Designing a minibinder for a plasmid maintenance toxin/cell growth inhibitor

The target is a plasmid maintenance toxin/cell growth inhibitor from Glomeromycetes.

Target sequence: MNKLSSRLKKGSWSLSKAPVLRSSILFPNGFPQKGEIYQINFSPSRGKEIKEIHPGLVVSNNIQNEYGHYVIVAPITSTLKRERLFELIISPSFKNGLEKRSKILLNQIRSIDKRRLAKYLGQVEPEVMFEVRKKIDLVLD

Starting binder: DDPRERERLFERLVEKVRRGARIAREIARRDGSPVATLLYRFYRRLLRRLREAYEAGEDLPEVFAEAFDEFNRELFRRRR

Modelled complex:
């Protein structure tokens, strides 16, 4: 079928505005999905001299993740400390791709451009996402 | 630009949002979740906006994306 003519007629919405066009091979499921962990470039919007690439958990709903320009993420950092109220400890696993005991920082959720998602690491276990929802509700209470 | 494809896209988006709204309502009612309550209210507004955008010939993916951008801004105004 001839697809070129239909693409040329889409001036109001184009693939160049789609936030994941150049990163489609970086998203194993086509777009960042809730529960996935990525290495994320956090640095450019706040720190001037720091290029901080940290793991982060996608916590936004998949309707937004597929169609939106941004996703909501929670930063992940390694830790030996106990879990605080707005944090959730996660153990490394083959499925989640983390290398060390870590905490998910649910009081630091933020909206980021999909283009800042650099490398897919894995998915959290389903019970982790249940606890994530409860902790986010506490942050917004 | 095929009108039948646009209609199918609209129907698919409406179905996704209606399902999301039912789930968010149930979670809000069952658990008292503030996030689920915000999401439910947002989905109700989004369904109305999608119908208006469809009838007006607007670009549905763009309307959808912008609606979520605004929802994110509202969510973060509530963060403590």
């Amino acid at each position: 079928m001839n697809k070129l003519s239909s693409r040329l007629k889409k001036g109001s919405w184009s693939l160049s505005k789609a936030p994941v066009l150049r990163s489609s091979i970086l998203f194993p499921n086509g777009f960042p999905q809730k529960g996935e962990i990525y290495q994320i470039n956090f640095s450019p919007s706040r720190g001037k001299e720091i290029k901080e690439i940290h793991p982060g958990l996608v916590v936004s709903n998949n309707i937004q993740n597929e169609y939106g320009h941004y996703v909501i993420v929670a930063p992940i950092t390694s830790t030996l400390k106990r879990e605080r109220l707005f944090e959730l400890i996660i153990s490394p696993s083959f499925k989640n791709g983390l290398e060390k005991r870590s905490k998910i920082l649910l009081n630091q959720i933020r909206s980021i451009d999909k283009r800042r998602l650099a490398k897919y690491l894995g998915q959290v276990e389903p019970e982790v996402m249940f606890e994530v929802r409860k902790k986010i509700d506490l942050v917004l209470d | 630009d095929d009108p039948r494809e646009r209609e199918r896209l609209f129907e698919r988006l409406v179905e996704k949002v209606r399902r999301g709204a039912r789930i968010a309502r149930e979670i809000a009612r069952r658990d008292g979740s503030p996030v689920a309550t915000l999401l439910y209210r947002f989905y109700r507004r989004l369904l109305r906006r999608l119908r208006e955008a469809y009838e007006a010939g607007e670009d549905l993916p763009e309307v959808f994306a912008e609606a979520f951008d605004e929802f994110n801004r509202e969510l973060f105004r509530r963060r403590r």

Every structure and outcome here reflects how a prediction model sees the interface, and none is a laboratory measurement.

1. What happens when the binder takes N72T and R79V together? N72, in its third helix, hydrogen-bonds to target Q64 and rests on target I72, while R79, in its tail, bonds to the backbone of target I109 and touches L140. The variant ranks higher than the start and becomes the current lead. T72 keeps the asparagine's contacts, V79 settles against target V139, and binder V35 picks up target I136. A compact nonpolar side chain may suit the end of the target's last helix, but neither substitution can be credited alone.

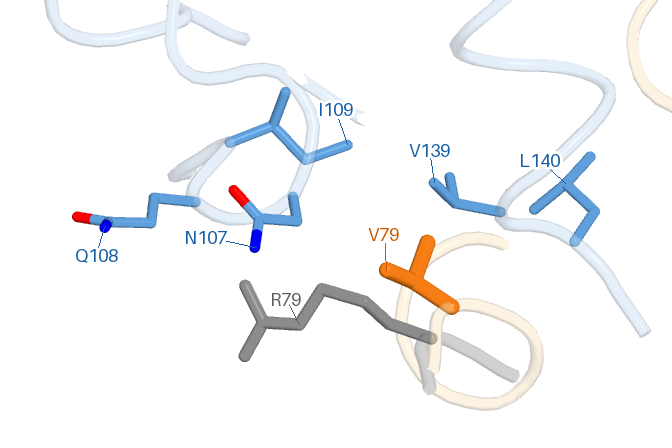
R79V near target I109, V139 and L140, with the old side chain gray, the new one orange and target residues blue. Here and below, any dashes link polar atoms that lie close in one sampled model; only those that persist from model to model count as bonds in the text.

2. Can binder position 76 take a hydroxyl, as in F76Y? This third-helix phenylalanine lies against target I72, I109, R110 and S111. The variant ranks far lower than the current lead and is dropped. No reliable pose emerges, so any explanation is an inference: the hydroxyl may lack room or a partner in a site that fits the plain ring.

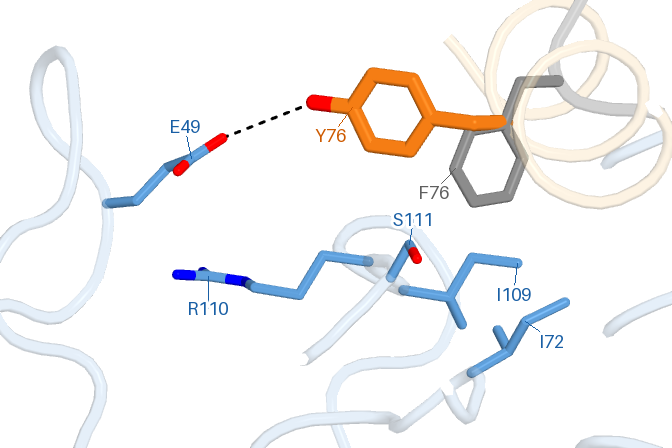
F76Y among target I72, I109, R110 and S111.

3. How does a larger aromatic group, F76W, fare in place of the binder ring that spans target I72 and I109 through S111? It ranks lower, and phenylalanine stays. The placement of this binder is also uncertain. Tryptophan offers plenty of nonpolar surface, so the site may be selective for shape as well.

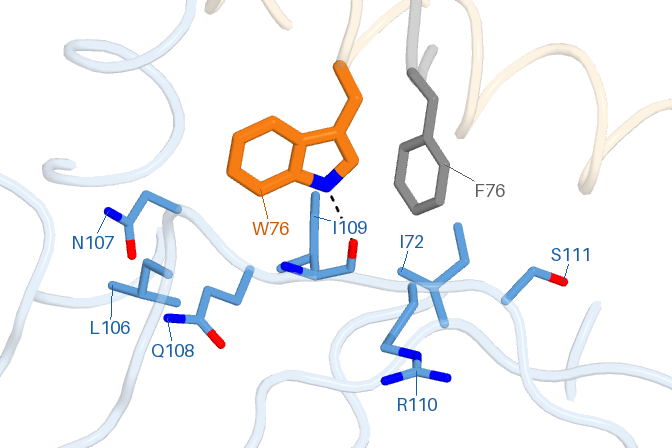
F76W with target I72 and the stretch from L106 to S111.

4. Could a small polar residue, through F76N, replace the same binder phenylalanine against target I72, I109, R110 and S111? This variant ranks far lower and is set aside, again without a dependable pose. A short amide probably cannot cover the two target isoleucines as the ring does.

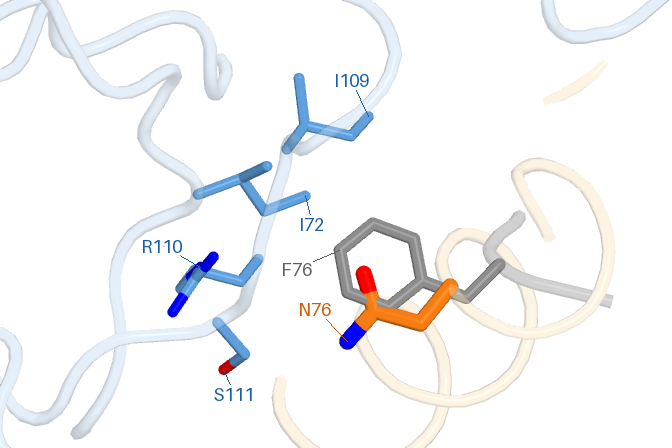
F76N beside target I72, I109, R110 and S111.

5. What does D31E do at the end of the binder's first helix, where D31 forms a salt bridge with target R133? The ranking is about the same, so the current lead keeps aspartate. E31 makes the same bridge. The long, flexible arginine can presumably meet a carboxylate at either distance.

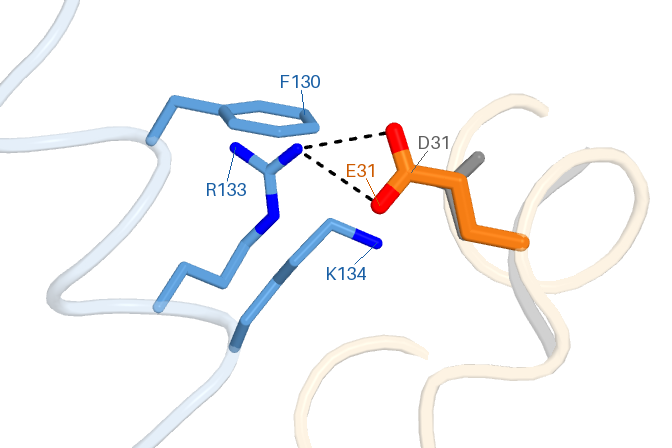
D31E near target F130, R133 and K134.

6. Does it matter if R29E reverses a charge on the binder's first helix, at a residue with no lasting target contact? The variant ranks level with the current lead and is not adopted. Glutamate finds no partner on the target either, which probably explains why the sign of the charge makes so little difference.

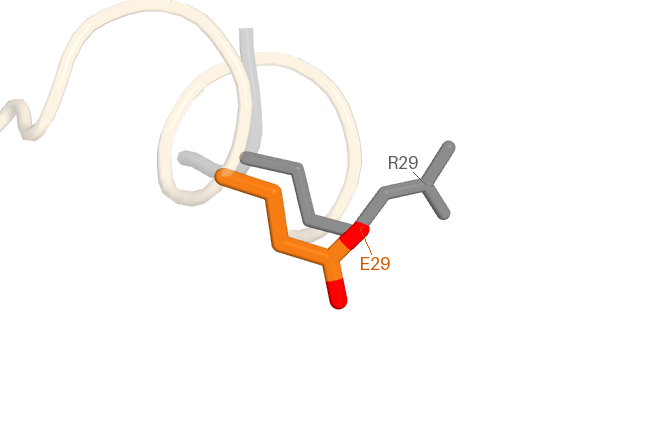
R29E, with no target residue near enough to be drawn.

7. What comes of pairing K16H with L38F? Binder K16, in the first helix, forms a salt bridge with target E66 and lies along Y67, while binder L38, in the second, only grazes target L140. The pair ranks lower, and neither is kept. H16 touches target I63 in place of the lysine's partners, F38 makes no stable contact, and binder V79 gains target L140. The lost salt bridge is a plausible cause, since histidine is shorter and mostly uncharged, but L38F may contribute too.

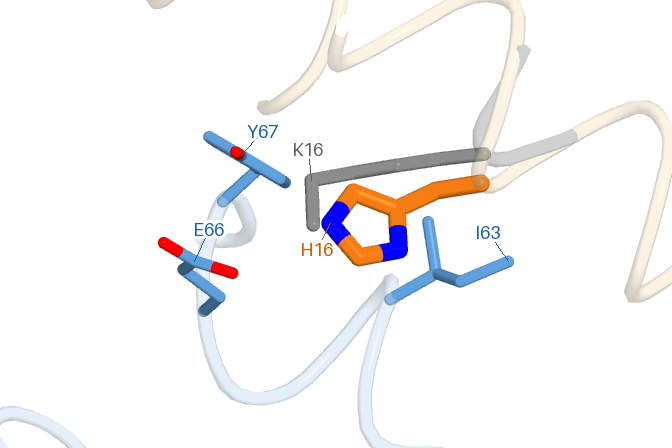
K16H next to target I63, E66 and Y67.

8. Are leucine and isoleucine interchangeable in L13I, where the binder's first helix leans on target Y67? The isoleucine variant ranks lower and is discarded. I13 still meets Y67, but the binder's pose shifts. Isoleucine branches closer to the backbone, which may change how the helix seats against the tyrosine ring.

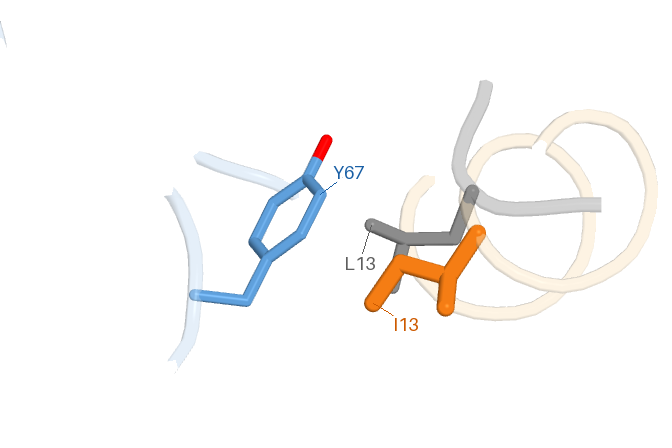
L13I against target Y67.

9. What if F76D puts an acid where the binder's phenylalanine contacts target I72, I109, R110 and S111? The result ranks below the current lead, which is unchanged. D76 hydrogen-bonds to both the side chain and backbone of target S111, but the ring's packing is gone. The polar bonds apparently do not make up for that nonpolar coverage.

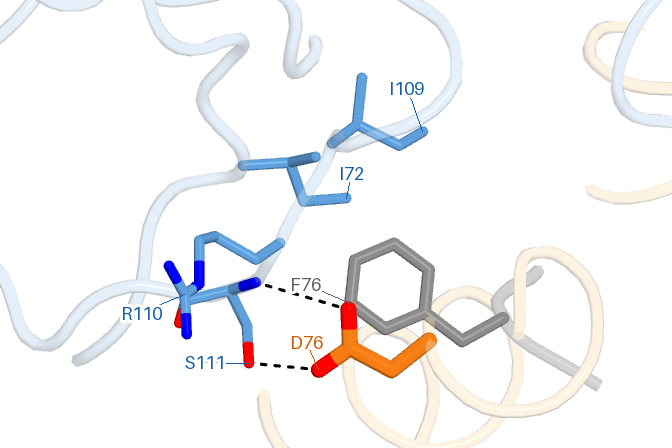
F76D alongside target I72, I109, R110 and S111.

10. How does L75M work out in the binder's third helix, where L75 sits against target L140? Methionine ranks lower, so leucine remains. M75 reaches target I72 as well as L140, and binder V79 also touches L140. These added contacts do not explain the drop, though holding a more flexible side chain in place may carry a cost.

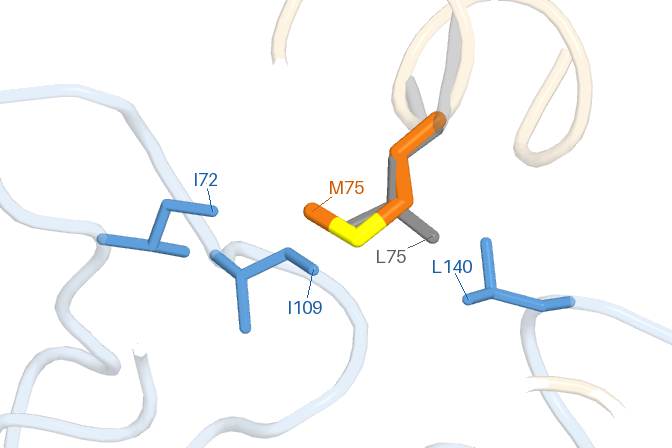
L75M with target I72, I109 and L140.

11. What is the effect of F68Y, at a third-helix binder residue that presses on target I63 and Q64? The variant falls far below the current lead and goes no further. The model cannot place it with confidence. As at binder position 76, the added hydroxyl may crowd the site or be buried without a hydrogen-bond partner.

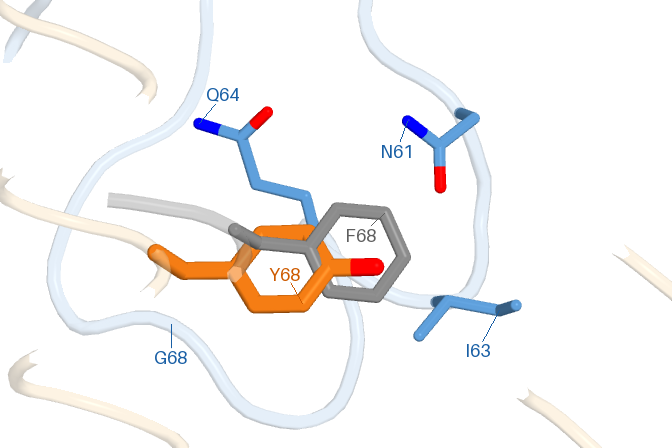
F68Y near target N61, I63, Q64 and G68.

12. Binder R30, in the first helix, sits close to the like-charged target R133, so what follows from R30E? The ranking hardly moves, and arginine is retained. E30 forms no lasting contact with the target, while elsewhere binder D69 gains a hydrogen bond to target H69. The apparent repulsion seems to cost little, perhaps because solvent screens it.

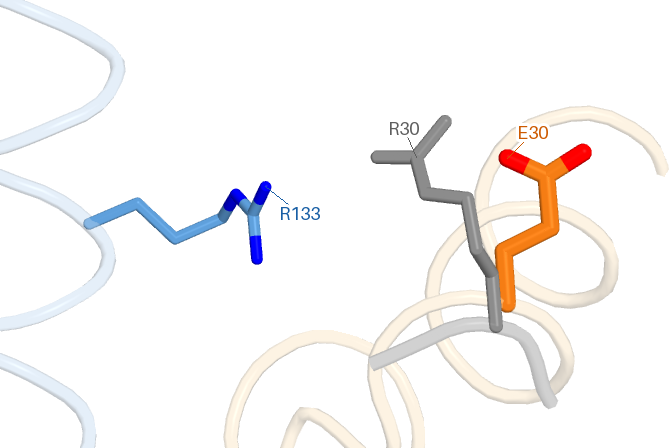
R30E near target R133.

13. And if R12L and R30N remove charges from the binder's first helix together? R12 has no regular target contact, and R30 is the neighbor of target R133. This variant ranks about even with the current lead and is not taken forward. L12 just brushes target Y67, N30 has no stable partner, and binder V35 loses target I136. Both substituted positions look peripheral, although opposing effects could cancel.

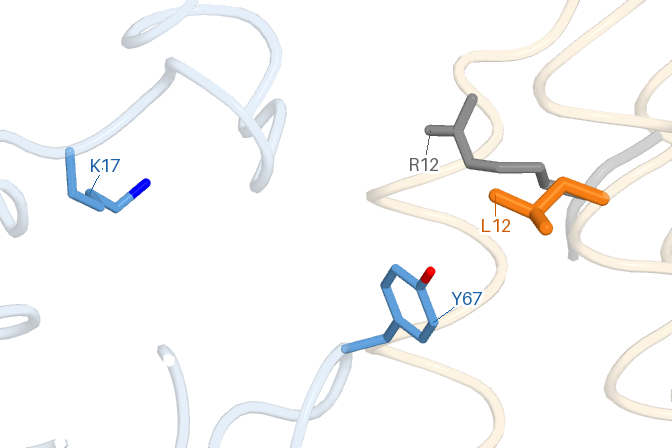
R12L with target K17 and Y67.

14. What does P61I bring to the start of the binder's third helix, where proline touches target W13? The variant ranks higher and takes over as the current lead. I61 rests on target Y67 instead, and binder D69 gains a hydrogen bond to target H69. The tyrosine contact may help, but so may the removal of proline's backbone constraint, which could let the helix settle differently.

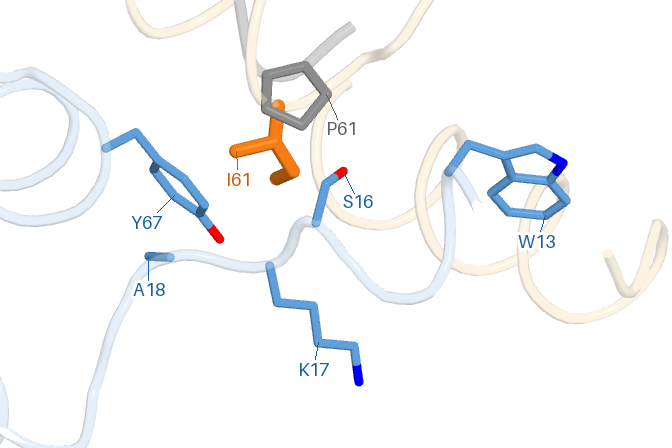
P61I among target W13, S16, K17, A18 and Y67.

15. How does V35L fare early in the binder's second helix? V35 contacts target I136, D137 and L140, and its backbone hydrogen-bonds to D137. Leucine ranks higher, giving a new current lead. L35 keeps the backbone bond, but its packing narrows to target L140. The contacts alone do not account for the gain; leucine may fit L140 better, and it generally favors a helix more than valine does.

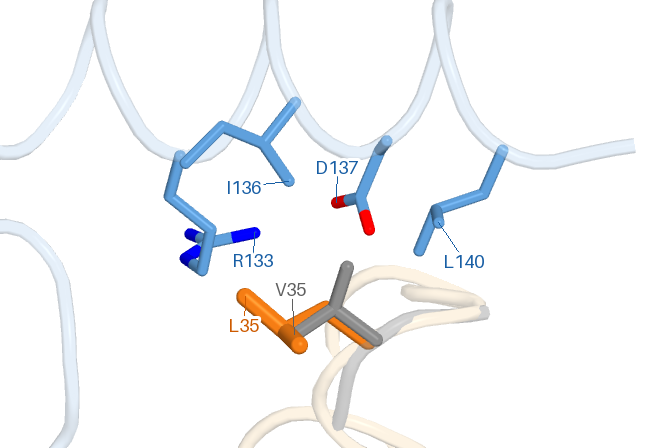
V35L beside target R133, I136, D137 and L140.

16. What happens when I61R puts a charge in place of the binder isoleucine resting on target Y67? The two designs rank about equally, and isoleucine stays. R61 only skims Y67, while binder R80 gains a salt bridge with target D141. That bridge may offset the reduced packing, or the earlier gain at binder position 61 may owe more to losing proline than to touching the tyrosine.

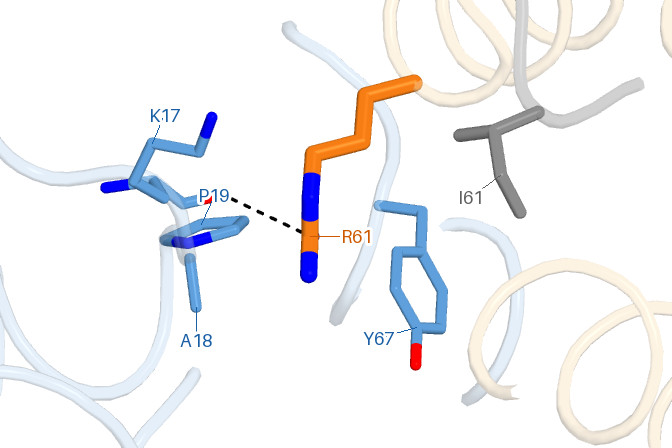
I61R near target K17, A18, P19 and Y67.

17. How does the longer acid of F76E compare with the binder phenylalanine packed against target I72, I109, R110 and S111? It ranks far lower and is rejected. E76 bonds to the backbone of target S111, and binder T72, L75 and V79 pick up target S111, I109 and N107, respectively. Meanwhile, binder R78 and R80 lose their backbone hydrogen bonds to target D141 and V139. The ring probably both fills its site and helps keep the binder's tail aligned with the target's end.

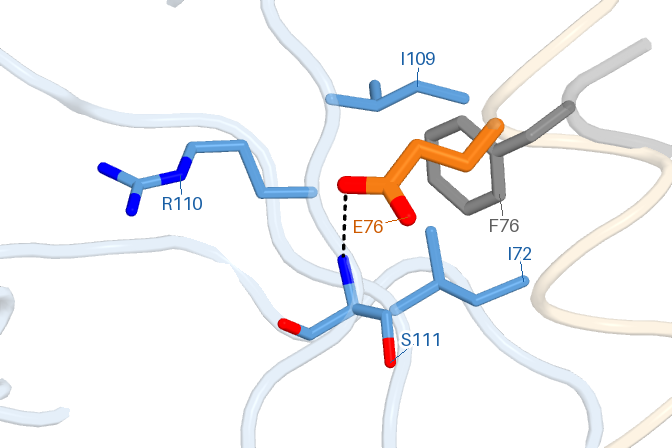
F76E with target I72, I109, R110 and S111.

18. What about F64M, at a third-helix binder residue lying against target I63 and Y67? This variant ranks above the current lead and replaces it. M64 keeps Y67 but leaves I63, binder K16 gains a hydrogen bond to Y67, and binder D69 now packs against target H69. A slimmer, more adaptable side chain may let the neighboring residues settle around the tyrosine.

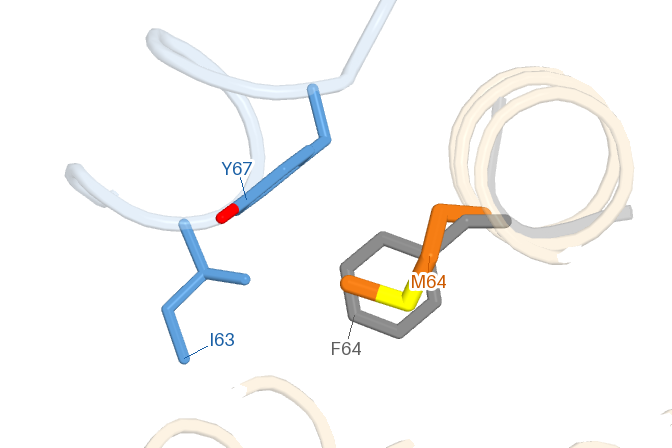
F64M next to target I63 and Y67.

19. What does P34T change at the start of the binder's second helix, where proline contacts target D137 and L140? The ranking stays much the same, so proline is kept. T34 still touches L140, and its backbone hydrogen-bonds to D137, using an amide hydrogen that proline lacks. That bond may simply balance the loss of proline's packing and rigidity.

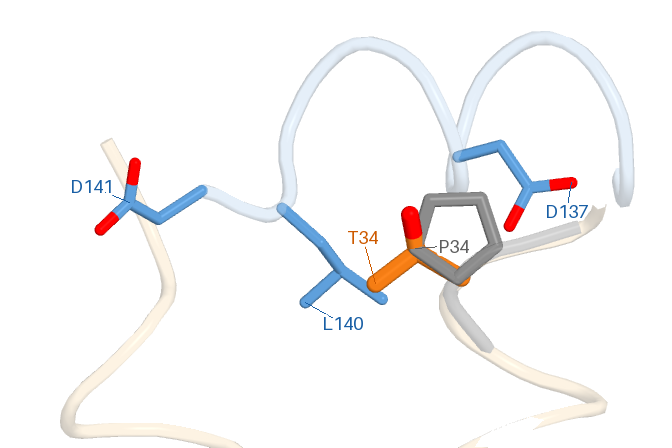
P34T near target D137, L140 and D141, with the old binder laid onto the new pose.

The best design overall is the F64M variant, which carries V35L, P61I, F64M, N72T and R79V. It ranks far higher than the start, and its interface is predicted with confidence.

Final binder: DDPRERERLFERLVEKVRRGARIAREIARRDGSPLATLLYRFYRRLLRRLREAYEAGEDLIEVMAEAFDEFTRELFRRVR

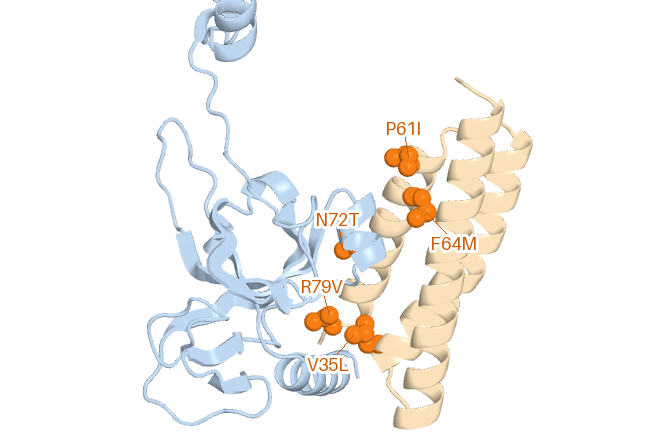
The final complex, with the target pale blue, the binder pale orange and the side chains that differ from the start as orange spheres.

What does this target want from a binder? The predictions favor plain phenylalanine rings at binder position 76, against target I72 and I109 through S111, and at position 68, against target I63 and Q64. Around target Y67, they favor binder L13 and a flexible M64, with isoleucine or arginine in place of proline at 61. Binder K16 supplies a long, positive side chain that reaches both target E66 and Y67.

Along the target's last helix, the modelled interface favors aliphatic side chains, with binder L35 and L75 on L140 and binder V79 on V139, though V79 is tested only together with T72. Polar contacts complete the interface: either acid at binder position 31 pairs with target R133, binder S33 and the backbone of L35 bond to target D137, and binder Y43 and T72 bond to target N61 and Q64.

Above all, the predictions argue against tyrosine at binder position 68 and against tyrosine, tryptophan, asparagine or either acid at 76. They also disfavor isoleucine at 13, methionine at 75 and the combination of K16H with L38F. Charge changes at binder positions 29 and 30 make little predicted difference, and added contacts count for less here than keeping the side chains that appear to fit their sites.